# Interface substitutions in a minibinder against a GST N-terminal domain-containing protein

## The starting interface

The starting design is a three-helix minibinder of 67 residues, directed at a GST N-terminal domain-containing protein from Pseudomonadota. All structures are models, and the effects on binding are computed from them, not measured.

Target sequence: MSAQARIPVYLKRTCPYCLKLRIFLTEAGIADRFDFTVFSEGDDTHKALRARMEQAGQKPSFPAAELEPGRLATGSDDLISHFAREAGVDPSSLPLLNYYIQGVFPRHVEMHQELKKLKGA

Starting binder sequence: SAKELEEFLYAFQQAFLKFVLLFREKNKGKKKGKKEQEEEIEKVFREFYESLSEEEKKAFEALMFQQ

Predicted structure:
């Protein structure tokens, strides 16, 4: 059995956009191709990732995936489109992803914003 | 508190991902019409929901059933 390199994916612990990507990868059946690192706002992992993105001239944004060594791609919808094309999966055909986007995501964003207020952001 | 809200949101995320995984396992390789798919979602949801702790149920209800 050979070990296969998994694509590193970096997720902020309570972020709705990060959950959206993870729901897609899971429902599409490709989650095992990825190495998920979940970090909390302001921890050492978060700081290191921000520094890495800023050094590359990027504004820090999550979710992020290392599609090429040393380069982090961002944008949850762009990442979903990219991986959907690779896997031959139409995201609009995934009922639970679409339920989350249409029925849950707005409330999740509101609670996430409330969390940011409580943390003094 | 911020810690309480953060743990609440994380519990919801974990519960939702469990639901997605269970649904995928129960429907692997099946192609269904829209109505049959919705019926299968409900069946899998019921099984999944009964497996949740009370804390997980509270988190799930706050985000899933609020319109």
């Amino acid at each position: 059995m050979s070990a296969q390199a998994r694509i590193p994916v970096y997720l902020k612990r309570t972020c709705p956009y990060c959950l959206k990507l993870r729901i897609f990868l899971t429902e599409a059946g490709i989650a095992d191709r990825f190495d998920f690192t979940v970090f909390s706002e302001g921890d050492d992992t978060h700081k290191a990732l921000r520094a890495r993105m800023e050094q590359a001239g990027q504004k820090p944004s999550f979710p992020a995936a290392e599609l090429e060594p040393g380069r982090l791609a961002t944008g949850s919808d762009d990442l979903i489109s990219h991986f959907a094309r690779e896997a031959g999966v139409d995201p609009s055909s995934l009922p639970l992803l679409n339920y989350y986007i249409q029925g849950v995501f707005p409330r999740h964003v509101e609670m996430h914003q409330e969390l940011k207020k409580l943390k003094g952001a | 508190s911020a810690k309480e809200l953060e743990e609440f949101l994380y519990a919801f995320q974990q519960a939702f991902l469990k639901f997605v995984l269970l649904f995928r396992e129960k429907n692997k390789g099946k192609k269904k019409g829209k109505k049959e798919q919705e019926e299968e979602i409900e069946k899998v949801f019921r099984e999944f929901y009964e497996s949740l702790s009370e804390e997980e149920k509270k988190a799930f209800e706050a985000l899933m059933f609020q319109q």

Binder helix 1 supplies most of the interface. Its N-terminal end lies against target Arg13, Met111 and Leu115, its middle covers target Leu19 and Ile23, and its far end reaches target Pro95 and Leu96. Helix 2 also touches that last pair, while helix 3 meets target Tyr99, Val104 and His108.

Substitutions always refer to the binder. Each mutant is built from, and compared with, the baseline, meaning the best design so far.

## Helices 1 and 3 and their surroundings

Here E6S+L9K+F23L is examined. Binder Glu6 forms salt bridges with target Arg13 and Lys119, binder Leu9 touches target Thr14 and Met111, and binder Phe23 covers target Pro95 and Leu96. Predicted binding is greatly diminished, and the starting design stays. The mutant cannot be placed reliably on the target. A charge at the packed position 9 is one plausible cause.

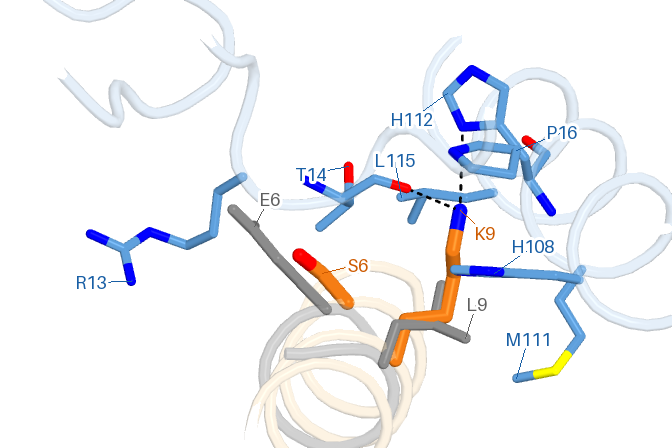
L9K and E6S near target Arg13, Thr14 and Met111, with old side chains gray, new ones orange and target residues blue. In every panel, a dashed line is a polar contact in that particular model; the text follows the consensus of the predictions, so the two can differ.

In F16L+I41Q+L63F, the original residues respectively contact target Ile23 and Tyr100, target Pro95 and Leu96, and a target patch around His108. Predicted affinity is compromised, and the mutant is dropped. Binder Leu16 keeps its partners, but binder Gln41 disengages, and binder Phe63 and Phe12 both lack the earlier contact with target His108. The cost may reflect looser packing at several sites.

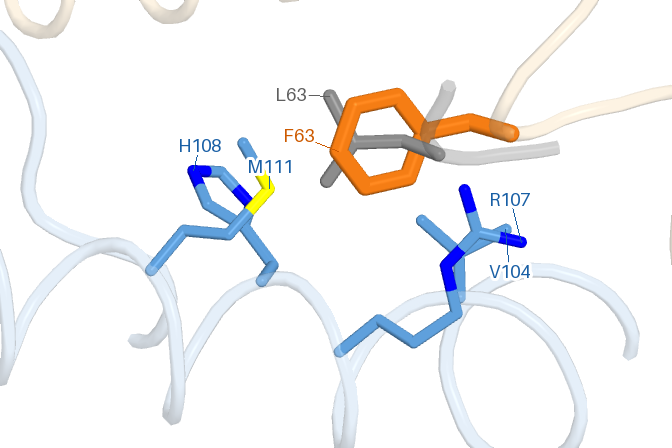
L63F beside target Val104, Arg107, His108 and Met111.

F60M replaces a helix 3 residue with no persistent target contact. It renders the binder more potent in predicted binding and enters the baseline. Binder Met60 also stays off the target, so contacts do not explain the gain; packing within the binder might.

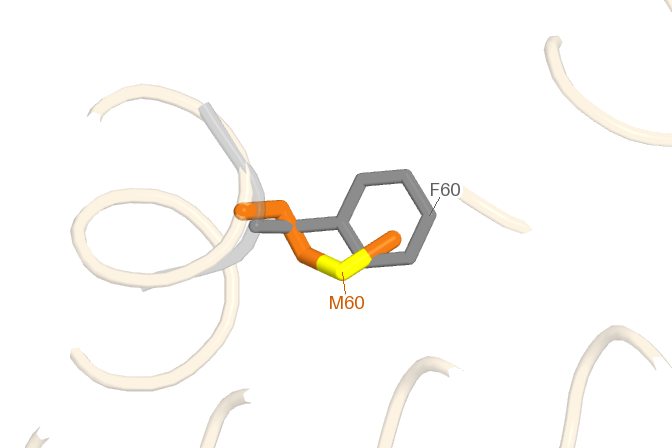
F60M, with no target residue close enough to be drawn.

## The N-terminal contacts and helix 2

Next, E6D+Q14E+F45L is examined. Of the replaced residues, only Glu6 engages the target, at Arg13, Leu115 and Lys119. Modelled binding is diminished, and the baseline stands. Binder Asp6 preserves the salt bridges and binder Glu14 adds one to target Arg22, so the contacts leave the loss unexplained.

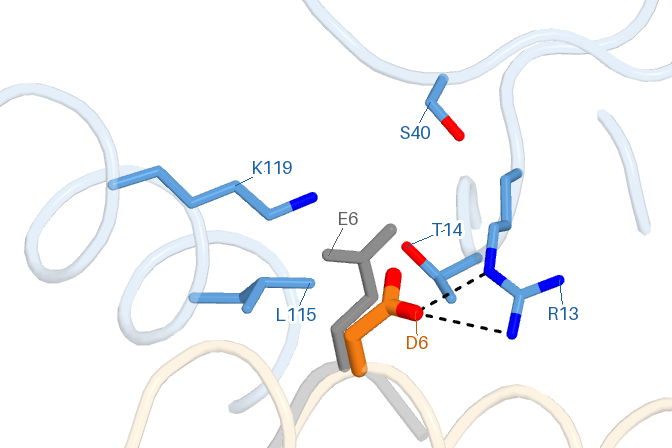
E6D near target Arg13, Leu115 and Lys119.

E6D+E50K+S51G shortens the same salt-bridging residue, now alongside helix 2 positions that lie off the interface. Predicted affinity is improved, and all three substitutions are carried forward. Binder Asp6 again pairs with target Arg13 and Lys119. Since E6D appears in both a loss and a gain, its companions probably decide the difference.

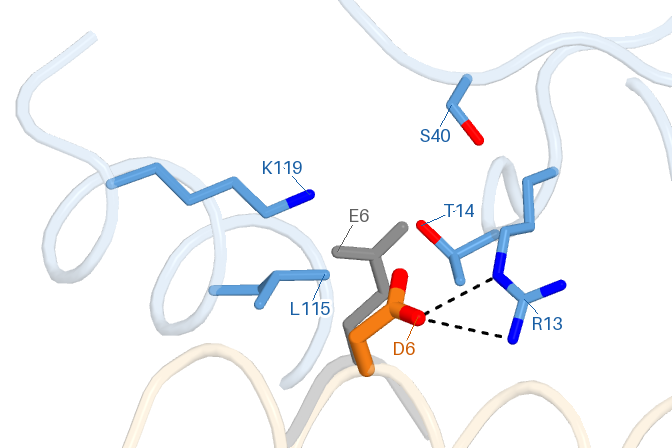
E6D among target Arg13, Thr14, Ser40, Leu115 and Lys119.

A2S+F48V+Y49F changes an alanine resting on target Leu118 and two helix 2 aromatics without steady target contacts. It renders the binder more potent in the prediction and becomes the baseline. Binder Ser2 still meets target Leu118, and binder Phe23 regains contact with target Pro95. The helices may settle differently, though no single substitution can be credited.

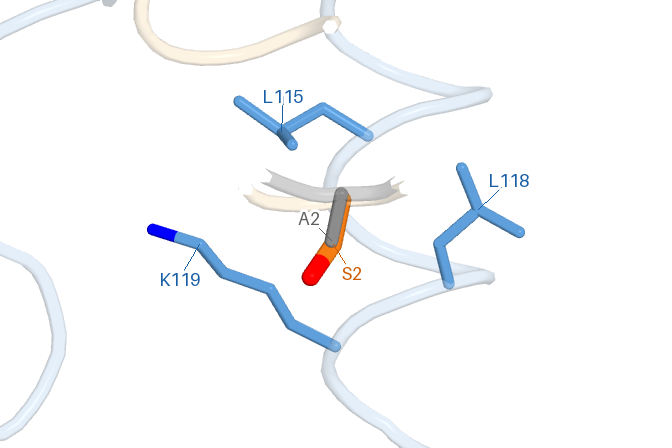
A2S beside target Leu115, Leu118 and Lys119.

## Along the binding face of helix 1

S2A+L17I+Q66N is examined next. Binder Ser2 touches target Leu118, binder Leu17 lies against target Leu19, Arg22 and Ile23, and binder Gln66 grazes target Arg107. Predicted binding is essentially unaffected, and the baseline is kept. Binder Ala2 adds target Lys119, binder Ile17 keeps the same partners, and binder Asn66 disengages. The changes may be individually minor or may offset one another.

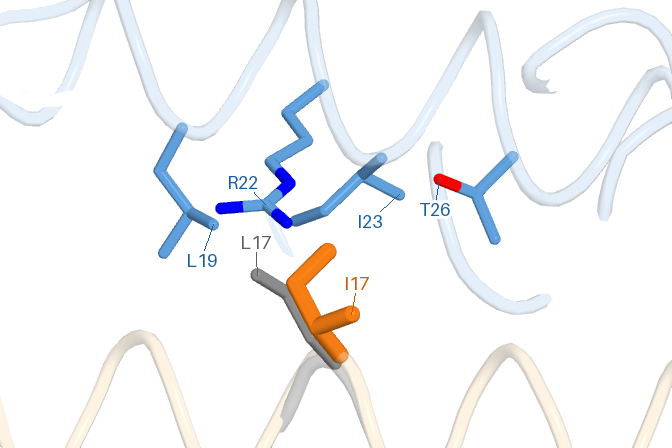
L17I against target Leu19, Arg22, Ile23 and Thr26.

E7V+V20L+F23L alters a glutamate brushing target Arg13, a valine nestled among target Ile23, Thr26, Glu27 and Leu96, and the ring over target Pro95 and Leu96. Predicted affinity is severely compromised, and the mutant is discarded. Binder Leu20 retains its neighbors, but binder Leu23 only skims target Leu96. Loss of the broad aromatic surface and crowding at position 20 are both plausible causes.

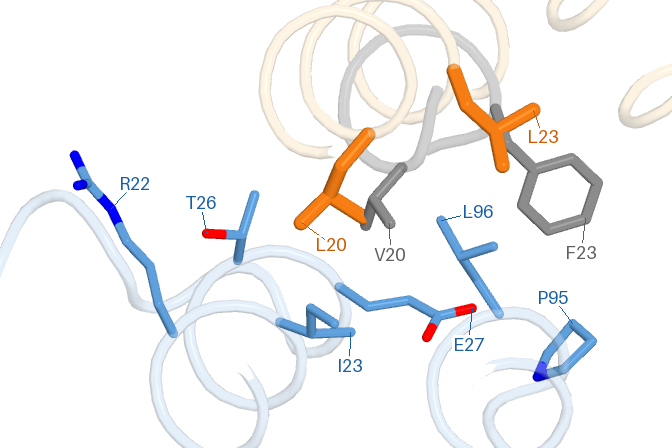
V20L and F23L near target Ile23, Thr26, Glu27, Pro95 and Leu96.

L9F+V20L enlarges that same valine and the leucine on target Thr14 and Met111. It renders the binder far less potent in modelled binding and is not kept. Binder Phe9 additionally reaches target His108, His112 and Leu115, while binder Phe12 loses target His108 and binder Leu5 loses target Glu114. Extra bulk may displace the helix, even as the enlarged residue gains partners.

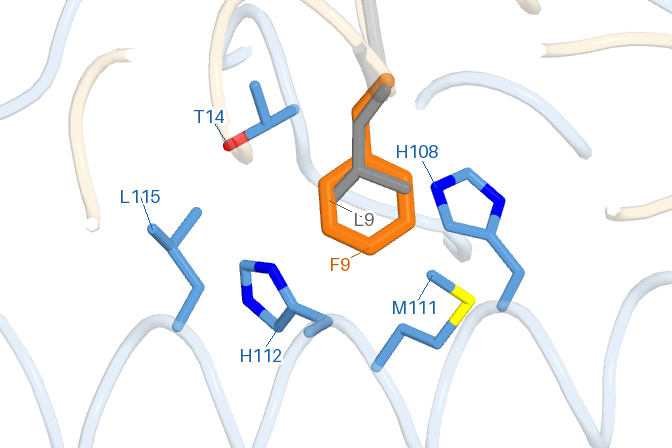
L9F among target Thr14, His108, Met111, His112 and Leu115.

Here L5S+Q13L+F23Q is examined. Binder Leu5 contacts target Glu114 and Leu115, binder Gln13 hydrogen-bonds to the backbone of target Arg13, and binder Phe23 covers target Pro95 and Leu96. Computed binding is sharply diminished, so the baseline holds. No dependable binding arrangement emerges. A leucine side chain cannot form the hydrogen bond, and the polar replacements probably weaken packing at both ends of the helix.

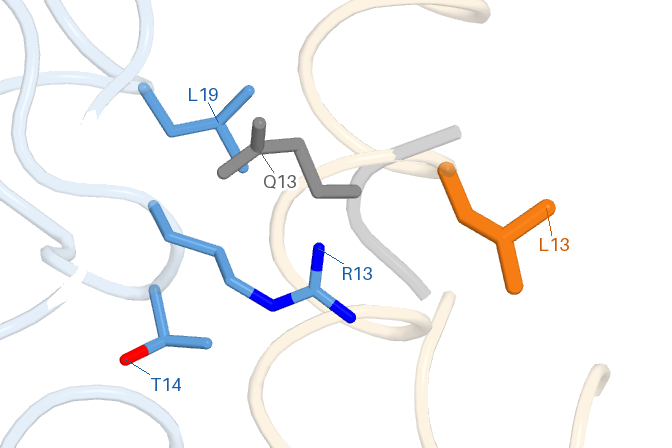
Q13L, laid onto the earlier design's pose, near target Arg13, Thr14 and Leu19.

L17I alone reshapes the side chain facing target Leu19, Arg22 and Ile23. Predicted affinity is about unaltered, and the substitution is not adopted. The isoleucine keeps those contacts, and binder Gln13 gains a hydrogen bond to target Arg22. The site appears to accept either aliphatic isomer.

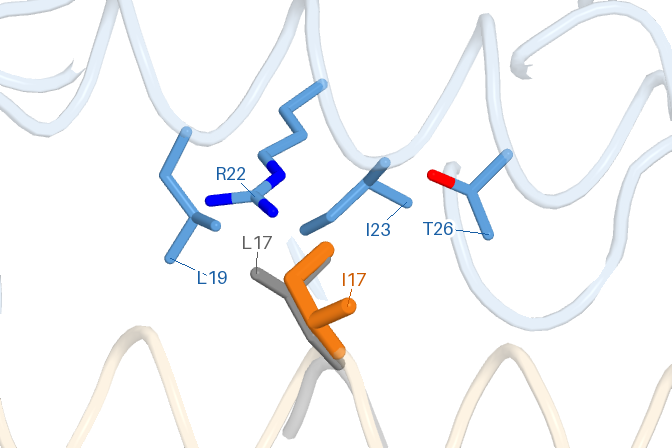
L17I with target Leu19, Arg22, Ile23 and Thr26.

S2T+V20A+A62S changes the serine on target Leu118, the valine among target Ile23, Thr26, Glu27 and Leu96, and an alanine grazing target Arg107. It leaves predicted potency about level, and the baseline remains. Binder Thr2 shifts to target Lys119, binder Ser62 stays marginal, and binder Ala20 keeps only target Thr26. A smaller residue at position 20 thus seems tolerable, at least in this combination.

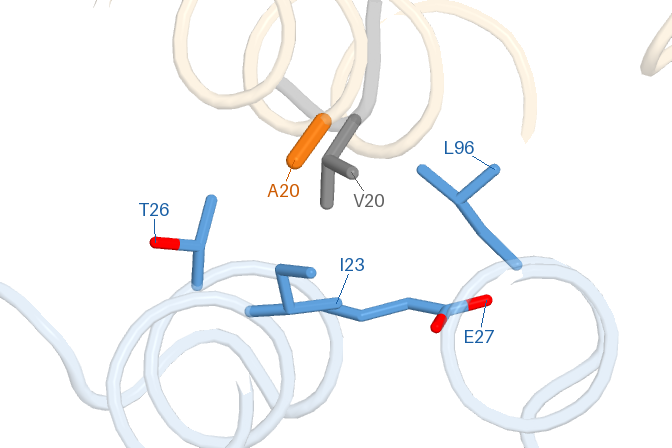
V20A beside target Ile23, Thr26, Glu27 and Leu96.

## Flanking contacts from helices 2 and 3

I41V is examined at the point where helix 2 meets target Pro95 and Leu96. Predicted binding is largely unaffected, and the isoleucine is retained. The shorter valine reaches only target Leu96, suggesting that this position's contact with the proline contributes little.

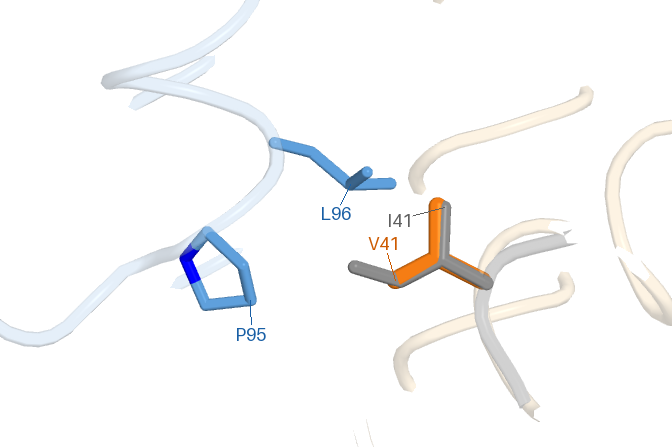
I41V beside target Pro95 and Leu96.

E36Q+M64I replaces a glutamate off the interface and a methionine that rests on target Tyr99 and hydrogen-bonds to it through the binder backbone. Expected affinity is essentially unaltered, and neither substitution is kept. Binder Ile64 maintains the packing without the hydrogen bond, which therefore appears dispensable.

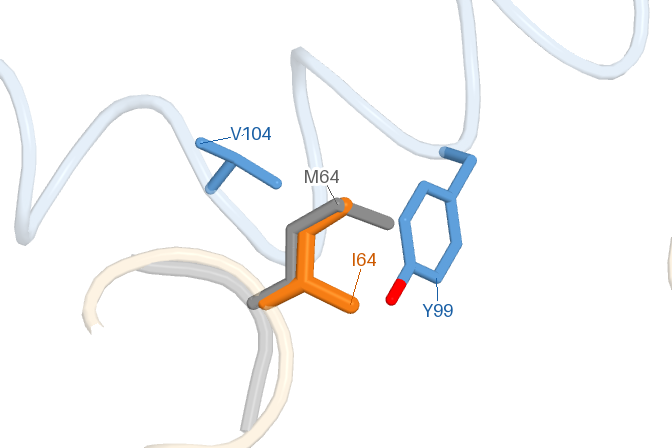
M64I near target Tyr99 and Val104.

## The hydrophobic center and its edges

E7F+V20W puts aromatics in place of the glutamate near target Arg13 and the valine enclosed by target Ile23, Thr26, Glu27 and Leu96. It renders the binder far less potent by prediction and is rejected. The mutant has no reliable placement on the target. Tryptophan probably overfills the site, consistent with both V20L mutants, although enlargement at position 20 is never tested alone.

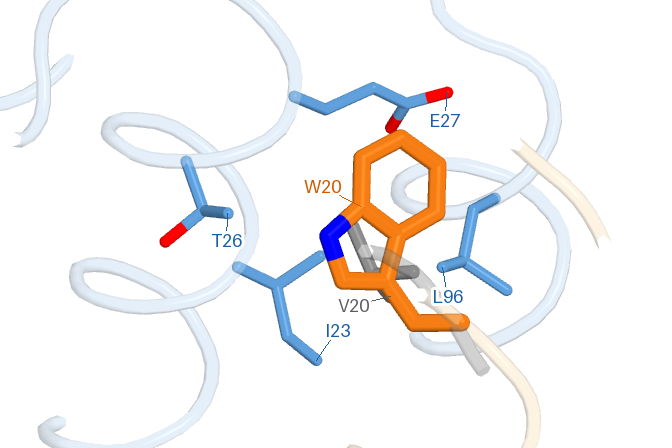
V20W among target Ile23, Thr26, Glu27 and Leu96.

Here F12Q+L17Y is examined. Binder Phe12 spans target Leu19, Val104 and His108, and binder Leu17 meets target Leu19, Arg22 and Ile23. Predicted binding is strongly diminished, and the baseline is unchanged. The glutamine hydrogen-bonds to target His108 and the tyrosine to target Thr26, but binder Val20 and Leu21 lose that threonine. The polar bonds apparently cannot repay the lost hydrophobic packing.

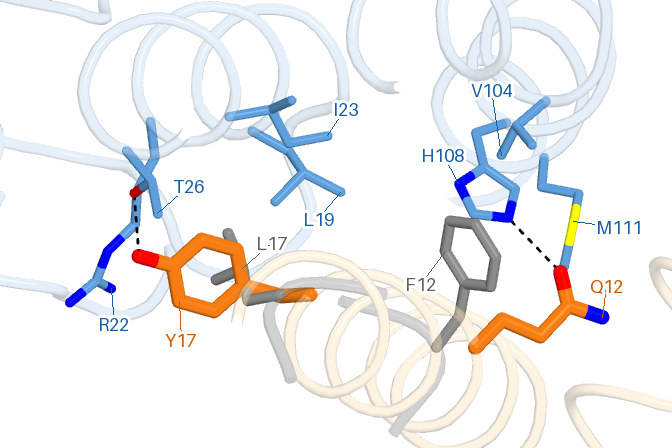
L17Y and F12Q near target Leu19, Arg22, Thr26, Val104 and His108.

F12I+F16I+F19I removes the same ring at position 12, the ring on target Ile23, Tyr99 and Tyr100, and the ring on target Leu96. Computed affinity is heavily compromised, and the phenylalanines stay. Binder Ile12 has no lasting contact, binder Ile16 loses target Tyr99, and binder Ile19 scarcely reaches target Leu96. Hydrophobicity alone seems insufficient without the reach of the rings.

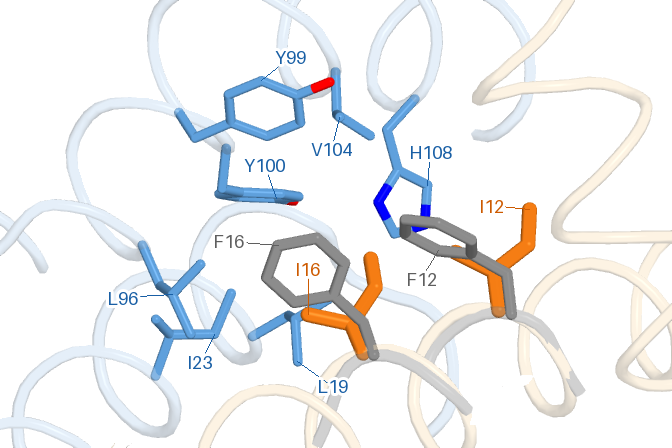
F16I and F12I near target Leu19, Ile23, Tyr99, Tyr100 and Val104.

F8I+L17I changes the ring lying on target Met111 and the leucine facing target Leu19, Arg22 and Ile23. It renders the binder more potent in predicted binding, and both substitutions are adopted. Binder Ile17 keeps its partners, while binder Ile8 only brushes target Met111, which binder Leu5 now contacts. Binder Gln13 again hydrogen-bonds to target Arg22. Because L17I alone is neutral, the gain probably depends on F8I, by itself or through the pairing.

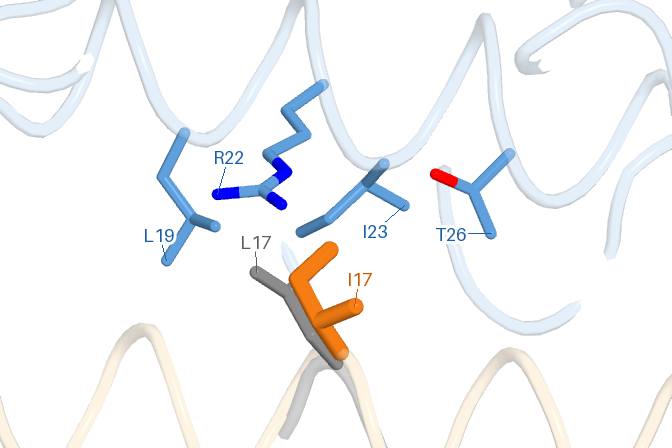
L17I next to target Leu19, Arg22, Ile23 and Thr26.

## The complete interface

The best design carries A2S+E6D+F8I+L17I+F48V+Y49F+E50K+S51G+F60M and is predicted to bind far better than the starting design.

Final binder sequence: SSKELDEILYAFQQAFIKFVLLFREKNKGKKKGKKEQEEEIEKVFREVFKGLSEEEKKAMEALMFQQ

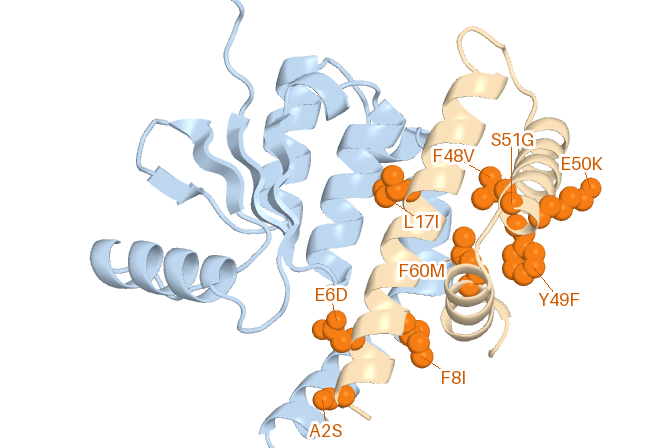
The final complex, with the target pale blue, the binder pale orange and side chains that differ from the start as orange spheres.

The predictions favor a closely fitted hydrophobic face on helix 1, although most of the evidence comes from combined substitutions. Phenylalanines at binder positions 12, 16, 19 and 23 cover the target surface from Leu19 and Val104 to Pro95 and Leu96. Aliphatic residues complete that face: leucine at 5 and 9, leucine or isoleucine at 17, and a small side chain at 20. Position 8 needs no ring.

The favored polar contacts are an acidic residue at binder position 6, paired with target Arg13, and glutamine at 13, bonded to that arginine's backbone. Flanking positions 41 and 64 tolerate other aliphatic residues, and positions off the interface can also improve predicted binding. The predictions disfavor charge or extra bulk at position 9, enlargement at 20, and removal of the central aromatic rings, even when new hydrogen bonds appear in exchange.